Ranking antibody variants against a YCII-related domain-containing protein

A lone arginine stands out on this patch of the target, a YCII-related domain-containing protein. It sits on a helix, with acidic residues, aliphatic side chains and glycines making up much of the surrounding site. The binder is an antibody Fv.

Target sequence: MFIVTVTYTAPLEDVEPLRPAHGDWLKQQIARRTLLVAGRQKALTGGVYLAPQMPVEDLGRLLATDPYVVGGVADHTVTEFTPHLVVPGLEALTVYE

Starting design: VH: EVQLVQSGAEVKKPGASVKVSCKASGYTFTDHNIHWVRQAPGQGLEWIGGIIFSLDKAVYRRKFQGRVTMTADTSTSTVYMELSSLRSEDTAVYYCARQISPFAFDVWGQGTLVTVSS VL: DVQVTQSPSSLSASVGDRVTITCRSSQDNLDKIRKLLFSWYLHKPGKAPQLLIYEAKKRASGVPDRFSGSGSGTDFTLTISSLQPEDFATYYCMQSNFSRGTFGQGTKVEIK

The predicted pose of the binder on its target:
């Protein structure tokens, strides 16, 4: 699975015009289950996405369509991890090696 | 055949502006972003900025912010780069380039020499 | 912005030699995604740059098999397995962050 940390690289006045496109993009990714969670950082410095397991190339192509990133107002940081432990109801996410 | 064809060489004085055109053909114009890259004499390649068709917006390298404007005319499949307040160090060959996903430049224009001399 | 350091700045080689060029990116927290944003170009004087490798390891259309790319994380390598006369050029890597690109300084490959 992937944690994607989004950090604004421009003033909020430059981010605001892209917010409607970004919101629509997020709703599409949630509906398609290409993102599982998306949220805003409390400090208003960006956002965080949780992405399911997928080929890393597919994640890269997905992020290439993010209006904040394509519009040059945010950067991504990607952390891949293996979900070894999950709460009841999420057992399908567990990976054993 | 995918092609990018650029306008001809320009000679300018310091403080002037230059506008270089790049006409695309052989593909659906708005399916690929267009970027501008330059090479000054004895220097490497330098990315200047690009047009993002899906957002109707341009993104610039910070050192050019405020001096460069990139526009497109979809009716003619042409992009333009205008660089203002020219200096001698802006003497370079300017290339347009077509982006492929996620980010590489697969097709390039032939280059436009811009000479800035006193 | 991402910084990219390319080495060597120049090299001399003979036809048939194996040539290796390396680029290092300043960030490693994108290591698995960074390879998708990494490309190599060939540039000869008086000609447009030519894409050789994209996504760190994929050859562009029409690029001979002697060109290969590898790497991940912060270190990326272009290899020419058997240098040909037409391969004398300056080579550039490029790293992007999805909207902006940064070229390496270039490596001039000269015939010995």

Nothing here is measured in a lab: the structures are predicted, and every outcome is a computed judgement of the interface. Numbering runs sequentially along each chain, without an antibody scheme. Binder residues are marked heavy or light, and each design is made from the best so far, the template.

1. Relative to the template, light I33S makes the predicted interaction far weaker. This CDR-L1 isoleucine lies against target V56, L59, G60 and V78, between helix and strand. The serine design cannot be placed reliably, but a small polar group probably leaves that hydrophobic patch uncovered.

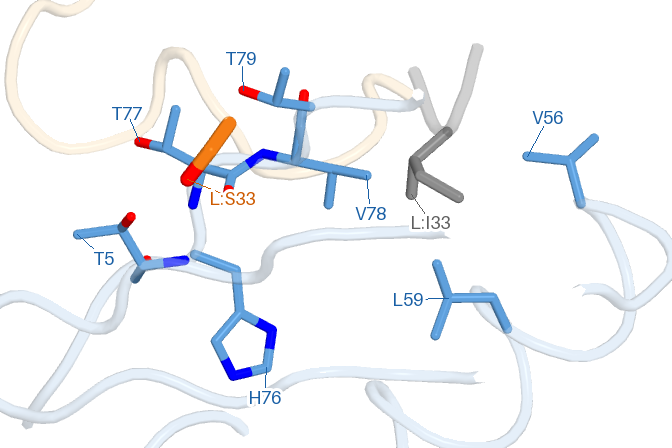
Light I33S laid onto the template's pose near target V56, L59 and V78, with the old side chain gray, the new one orange and target residues blue. The close-ups each come from a single predicted structure, whose polar contacts are dashed; the text follows the consensus of the predictions, so the two can differ.

2. The light I33T design is set against the template, and its predicted binding is far inferior. Again there is no trustworthy pose. Threonine keeps isoleucine's beta branch, so nonpolar bulk seems to be what counts.

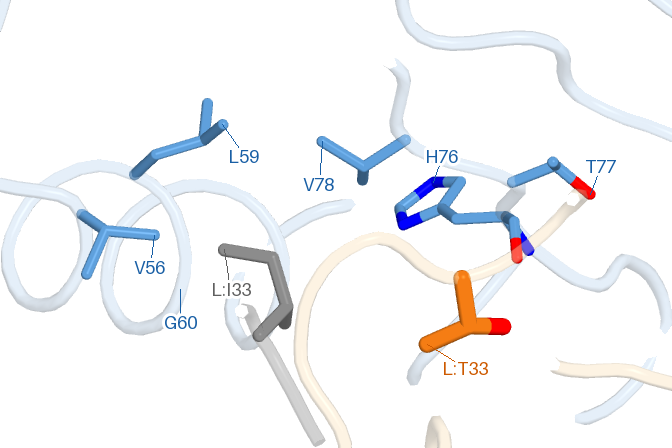
Light I33T laid onto the template's pose near target V56, L59, G60 and V78.

3. By the model's reckoning, light E55D gives a much weaker binder than the template. The CDR-L2 glutamate forms a salt bridge with target R61. Aspartate has the same charge but is a methylene shorter and may not reach, though the pose is too uncertain to show this.

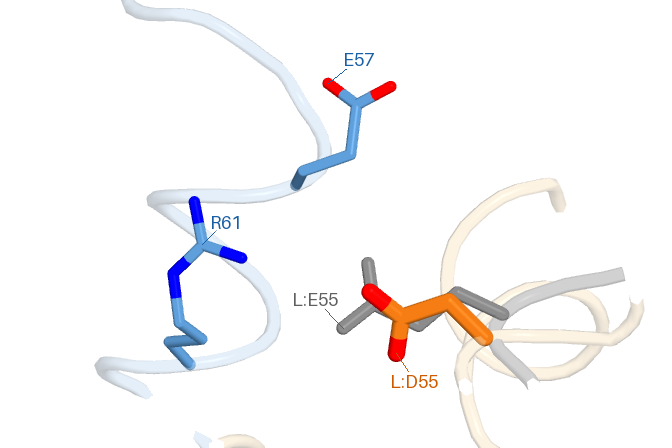
Light E55D with target E57 and R61.

4. Predicted binding, given light F98L, drops. The CDR-L3 phenylalanine rests on target L63, A64 and V69. The leucine design has no dependable pose; presumably an aliphatic side chain cannot replace the broad face of the ring.

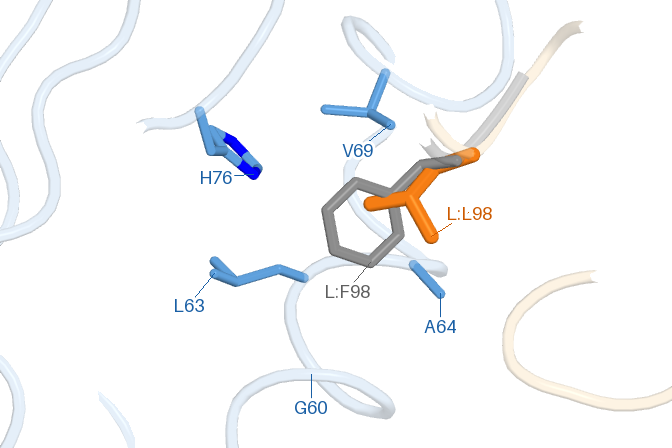
Light F98L with target L63, A64 and V69.

5. Relative to the template, heavy S54F makes the modelled interaction weaker. This CDR-H2 serine only grazes target V70. A bulky ring may disturb the loop, but the new complex is too poorly defined to tell.

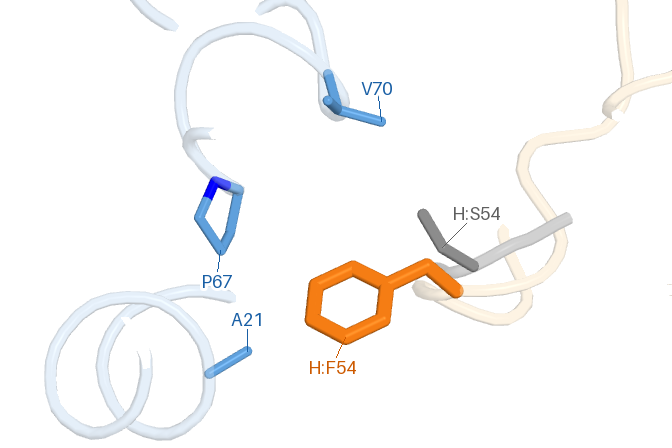
Heavy S54F with target A21, P67 and V70.

6. Set against the template, light F98Y shows superior predicted binding. The ring stays on target A64 and V69, although the contact with target L63 lapses in this model. No hydrogen bond appears for the added hydroxyl, so the contacts do not explain the gain. This design becomes the template.

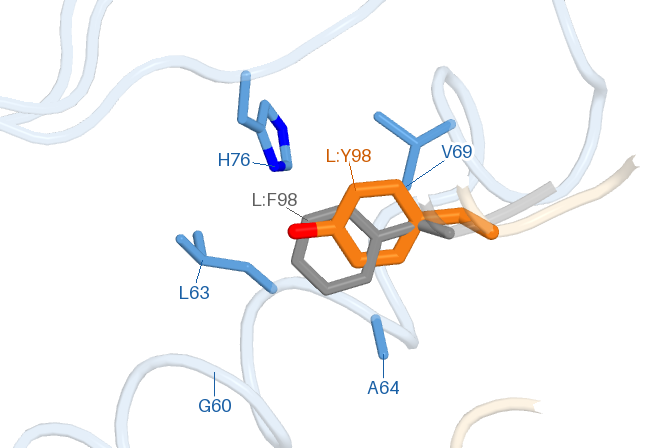
Light F98Y with target L63, A64, V69 and H76.

7. By the model's reckoning, heavy S101D gives a stronger binder than the template. Neither serine nor aspartate at this CDR-H3 position holds a consistent contact with the target. The effect may be indirect, through loop shape or electrostatics. The edit is carried forward with light F98Y.

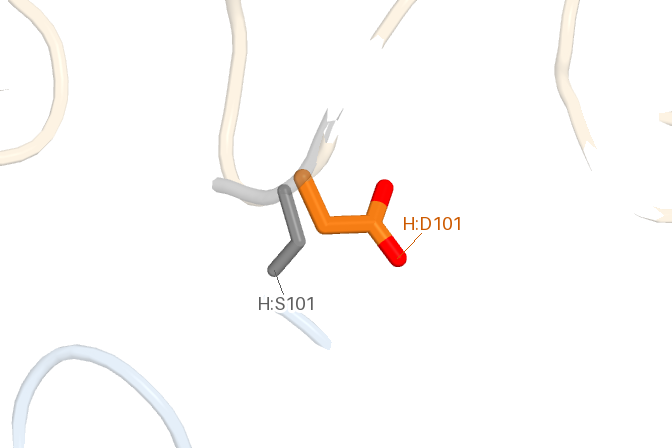
Heavy S101D, with no target residue near enough to draw.

8. With light K35Q, predicted binding rises. The CDR-L1 lysine lies against target E57 and forms a salt bridge with it, whereas glutamine finds no lasting partner. Elsewhere, light L30 gains target F2 and heavy V59 gains target G72, while heavy L55 leaves target L18. Giving up the ion pair may let the Fv settle differently. This edit also joins the template.

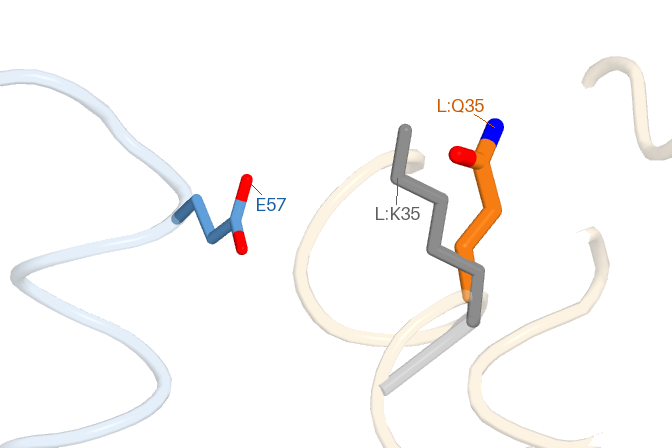
Light K35Q with target E57.

9. Relative to the new template, light K32R makes the predicted interaction weaker. This CDR-L1 lysine pairs with target E80 in the starting design but now only leans on target V56, as arginine does too. Heavy L55 regains target L18, and nothing in these contacts accounts for the loss.

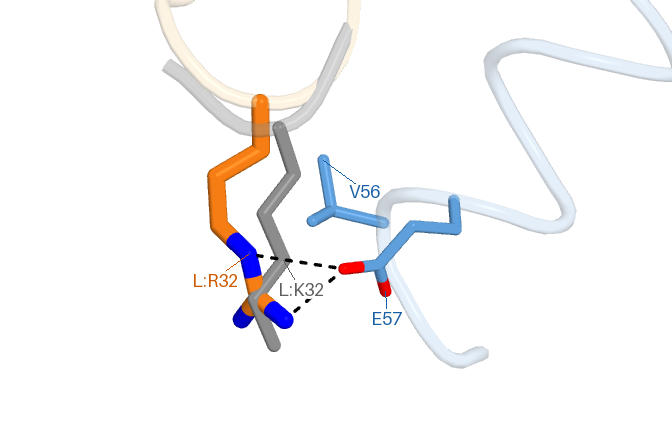
Light K32R with target V56 and E57.

10. The light L36F design, compared with the template, has inferior predicted binding. In CDR-L1, leucine covers target E57, G60 and R61; phenylalanine shifts along the helix to target G60, R61 and A64. Light L30 loses target F2 and V56, and light Y98 loses target L63, a contact present again in the template. The larger ring probably props its neighbours off the surface.

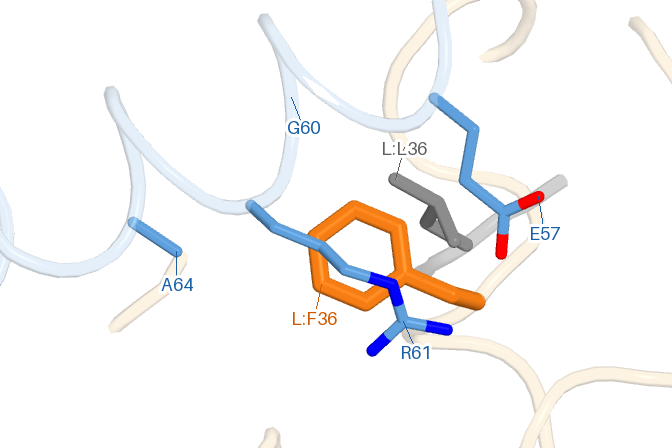
Light L36F with target E57, G60, R61 and A64.

11. The model rates light L30G a much weaker binder than the template. This CDR-L1 leucine nestles against target F2, V56 and V78, and glycine keeps none of that. Light I33 picks up target L59, but heavy V59 loses target G72 and light Y98 loses target L63. The leucine looks like a hydrophobic anchor.

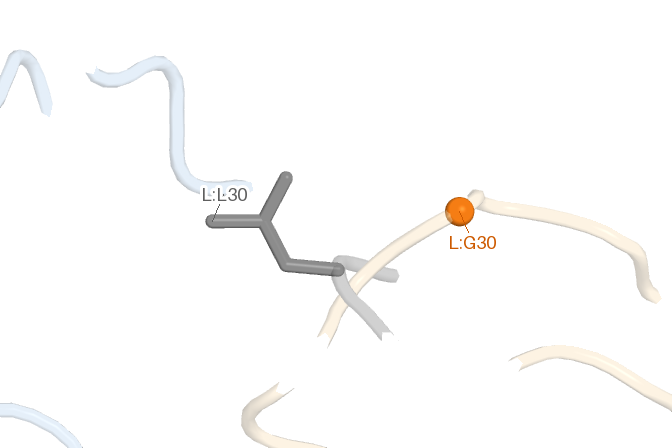
Light L30G, with the old binder laid onto the new pose and no target residue near enough to draw.

12. Predicted binding, given light L30T, drops steeply. Threonine merely brushes target V78, and heavy K57 loses its hydrogen bond to the backbone of target G71. Like glycine, threonine apparently lacks the nonpolar reach this position needs.

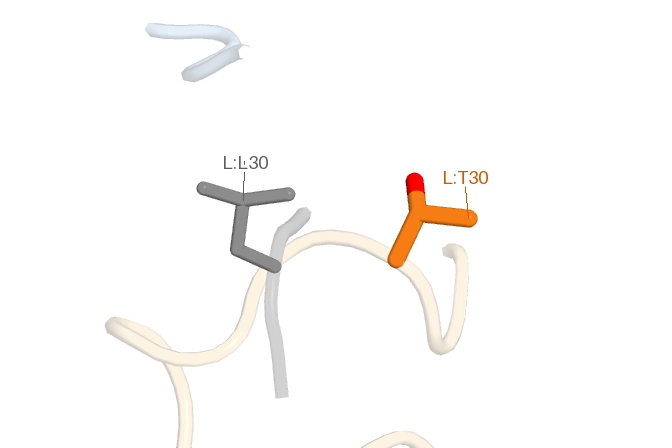
Light L30T, with the old binder laid onto the new pose and no target residue within drawing range.

13. Relative to the template, light L36Q makes the computed interaction far weaker. The leucine over target E57, G60 and R61 becomes a polar amide, and no reliable pose results. Taken with the phenylalanine design, this suggests a need for a hydrophobic side chain of moderate size.

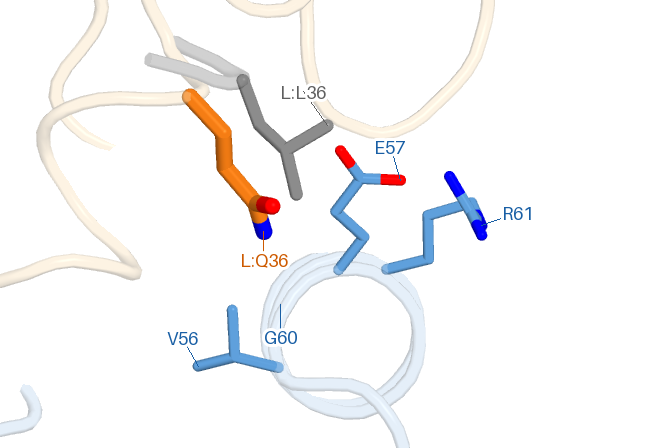
Light L36Q with target V56, E57, G60 and R61.

14. Set against the template, heavy V59Y proves far inferior in predicted binding. The CDR-H2 valine sits on target G71 and G72, and tyrosine keeps only the former. Heavy L55 loses target P67, and heavy K57 loses target L18 and its hydrogen bond to target G71, although light S99 gains one to the backbone of target V70. Glycines allow a close approach, which a large ring probably obstructs.

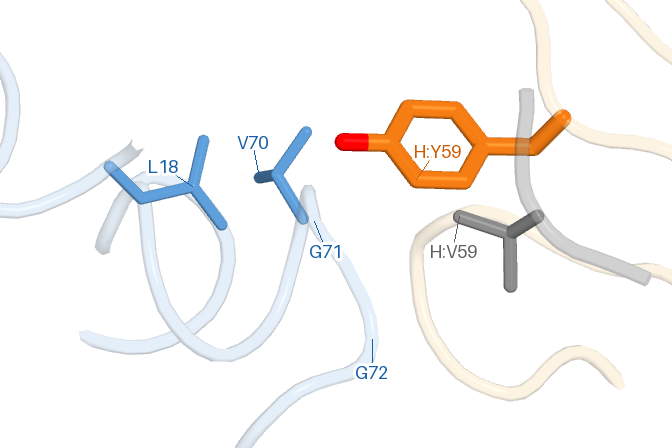
Heavy V59Y with target L18, V70, G71 and G72.

15. By the model's reckoning, light S99W binds much more weakly than the template. The CDR-L3 serine hydrogen bonds to the backbone of target V69 and touches target V70. The tryptophan design cannot be placed with confidence, but an indole is probably too large for this spot.

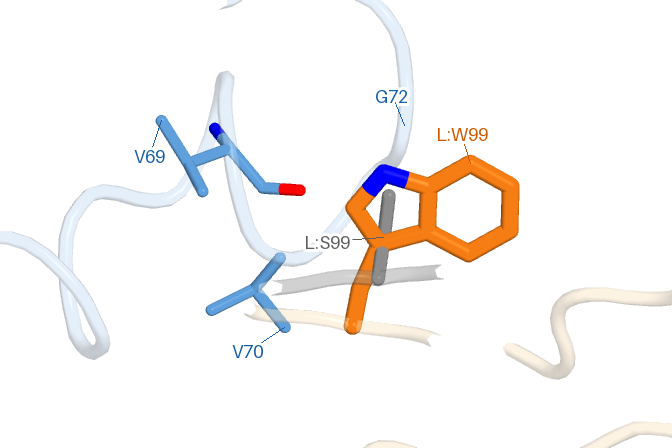
Light S99W with target V69, V70 and G72.

16. With light D28S, predicted binding stays about level. The CDR-L1 aspartate only skims target H76 and T77, and serine skims just the histidine. The charge seems to matter little at this edge, and the template is unchanged.

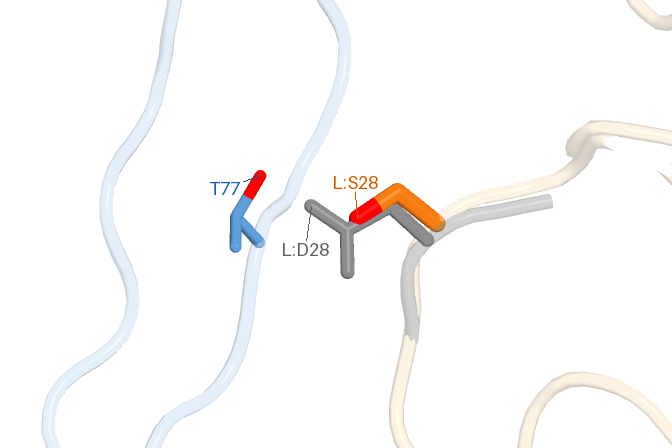
Light D28S with target T77.

17. Relative to the template, light Y98D makes the predicted interaction far weaker. Aspartate abandons target L63, A64 and V69 for a hydrogen bond to target T9 and contact with target G72. Heavy L55 trades target P67 for target L18, and light S99 adds a hydrogen bond to the backbone of target V70. The new polar contacts apparently cannot make up for the missing ring.

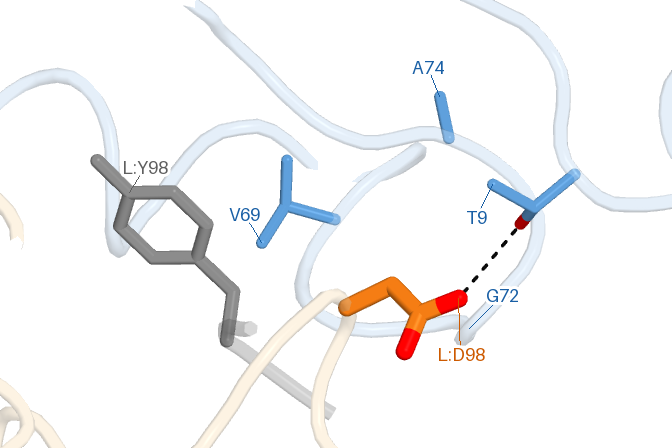
Light Y98D, with the old binder laid onto the new pose, near target T9, V69, G72 and A74.

18. The heavy L55Y design is set against the template, and its predicted binding is far inferior. The CDR-H2 leucine rests on target P67 and V70; tyrosine keeps these and adds target L18 and G71. However, heavy V59 loses target G71, and light S99 loses both its hydrogen bond to target V69 and its contact with target V70. The ring seems to gain ground by displacing more useful interactions.

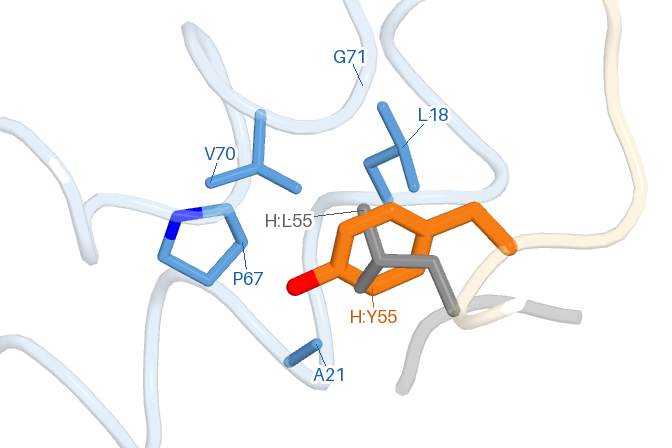
Heavy L55Y with target L18, P67, V70 and G71.

The best of the series is design 8, which combines heavy S101D with light K35Q/F98Y. It ranks far above the start in predicted binding, and its interface is modelled with confidence.

Final design: VH: EVQLVQSGAEVKKPGASVKVSCKASGYTFTDHNIHWVRQAPGQGLEWIGGIIFSLDKAVYRRKFQGRVTMTADTSTSTVYMELSSLRSEDTAVYYCARQIDPFAFDVWGQGTLVTVSS VL: DVQVTQSPSSLSASVGDRVTITCRSSQDNLDKIRQLLFSWYLHKPGKAPQLLIYEAKKRASGVPDRFSGSGSGTDFTLTISSLQPEDFATYYCMQSNYSRGTFGQGTKVEIK

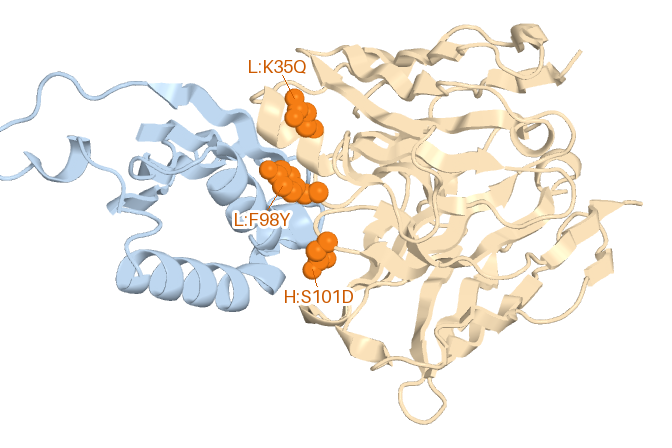
The whole final complex, with the target pale blue, the binder pale orange and side chains that differ from the start as orange spheres.

For this target, the predictions favor an aliphatic CDR-L1, with light L30 and I33 over target V56 and V78, and light L36 on the helix at target G60. They favor glutamate at light 55 to pair with target R61, and an aromatic ring at light 98, preferably tyrosine, over target L63, A64 and V69. Along target V69 to G72 they favor modest side chains that allow a close fit and backbone hydrogen bonds: light S99, heavy L55 and heavy V59. Glutamine at light 35 and aspartate at heavy 101 are preferred without consistently touching the target.

They disfavor small or polar replacements for the hydrophobic anchors, a shorter acid opposite target R61, arginine at light 32, and aromatic bulk at light 36 or 99 or at heavy 54, 55 or 59. An extra contact or salt bridge is no guarantee of better predicted binding, so judge each edit by what happens across the whole interface.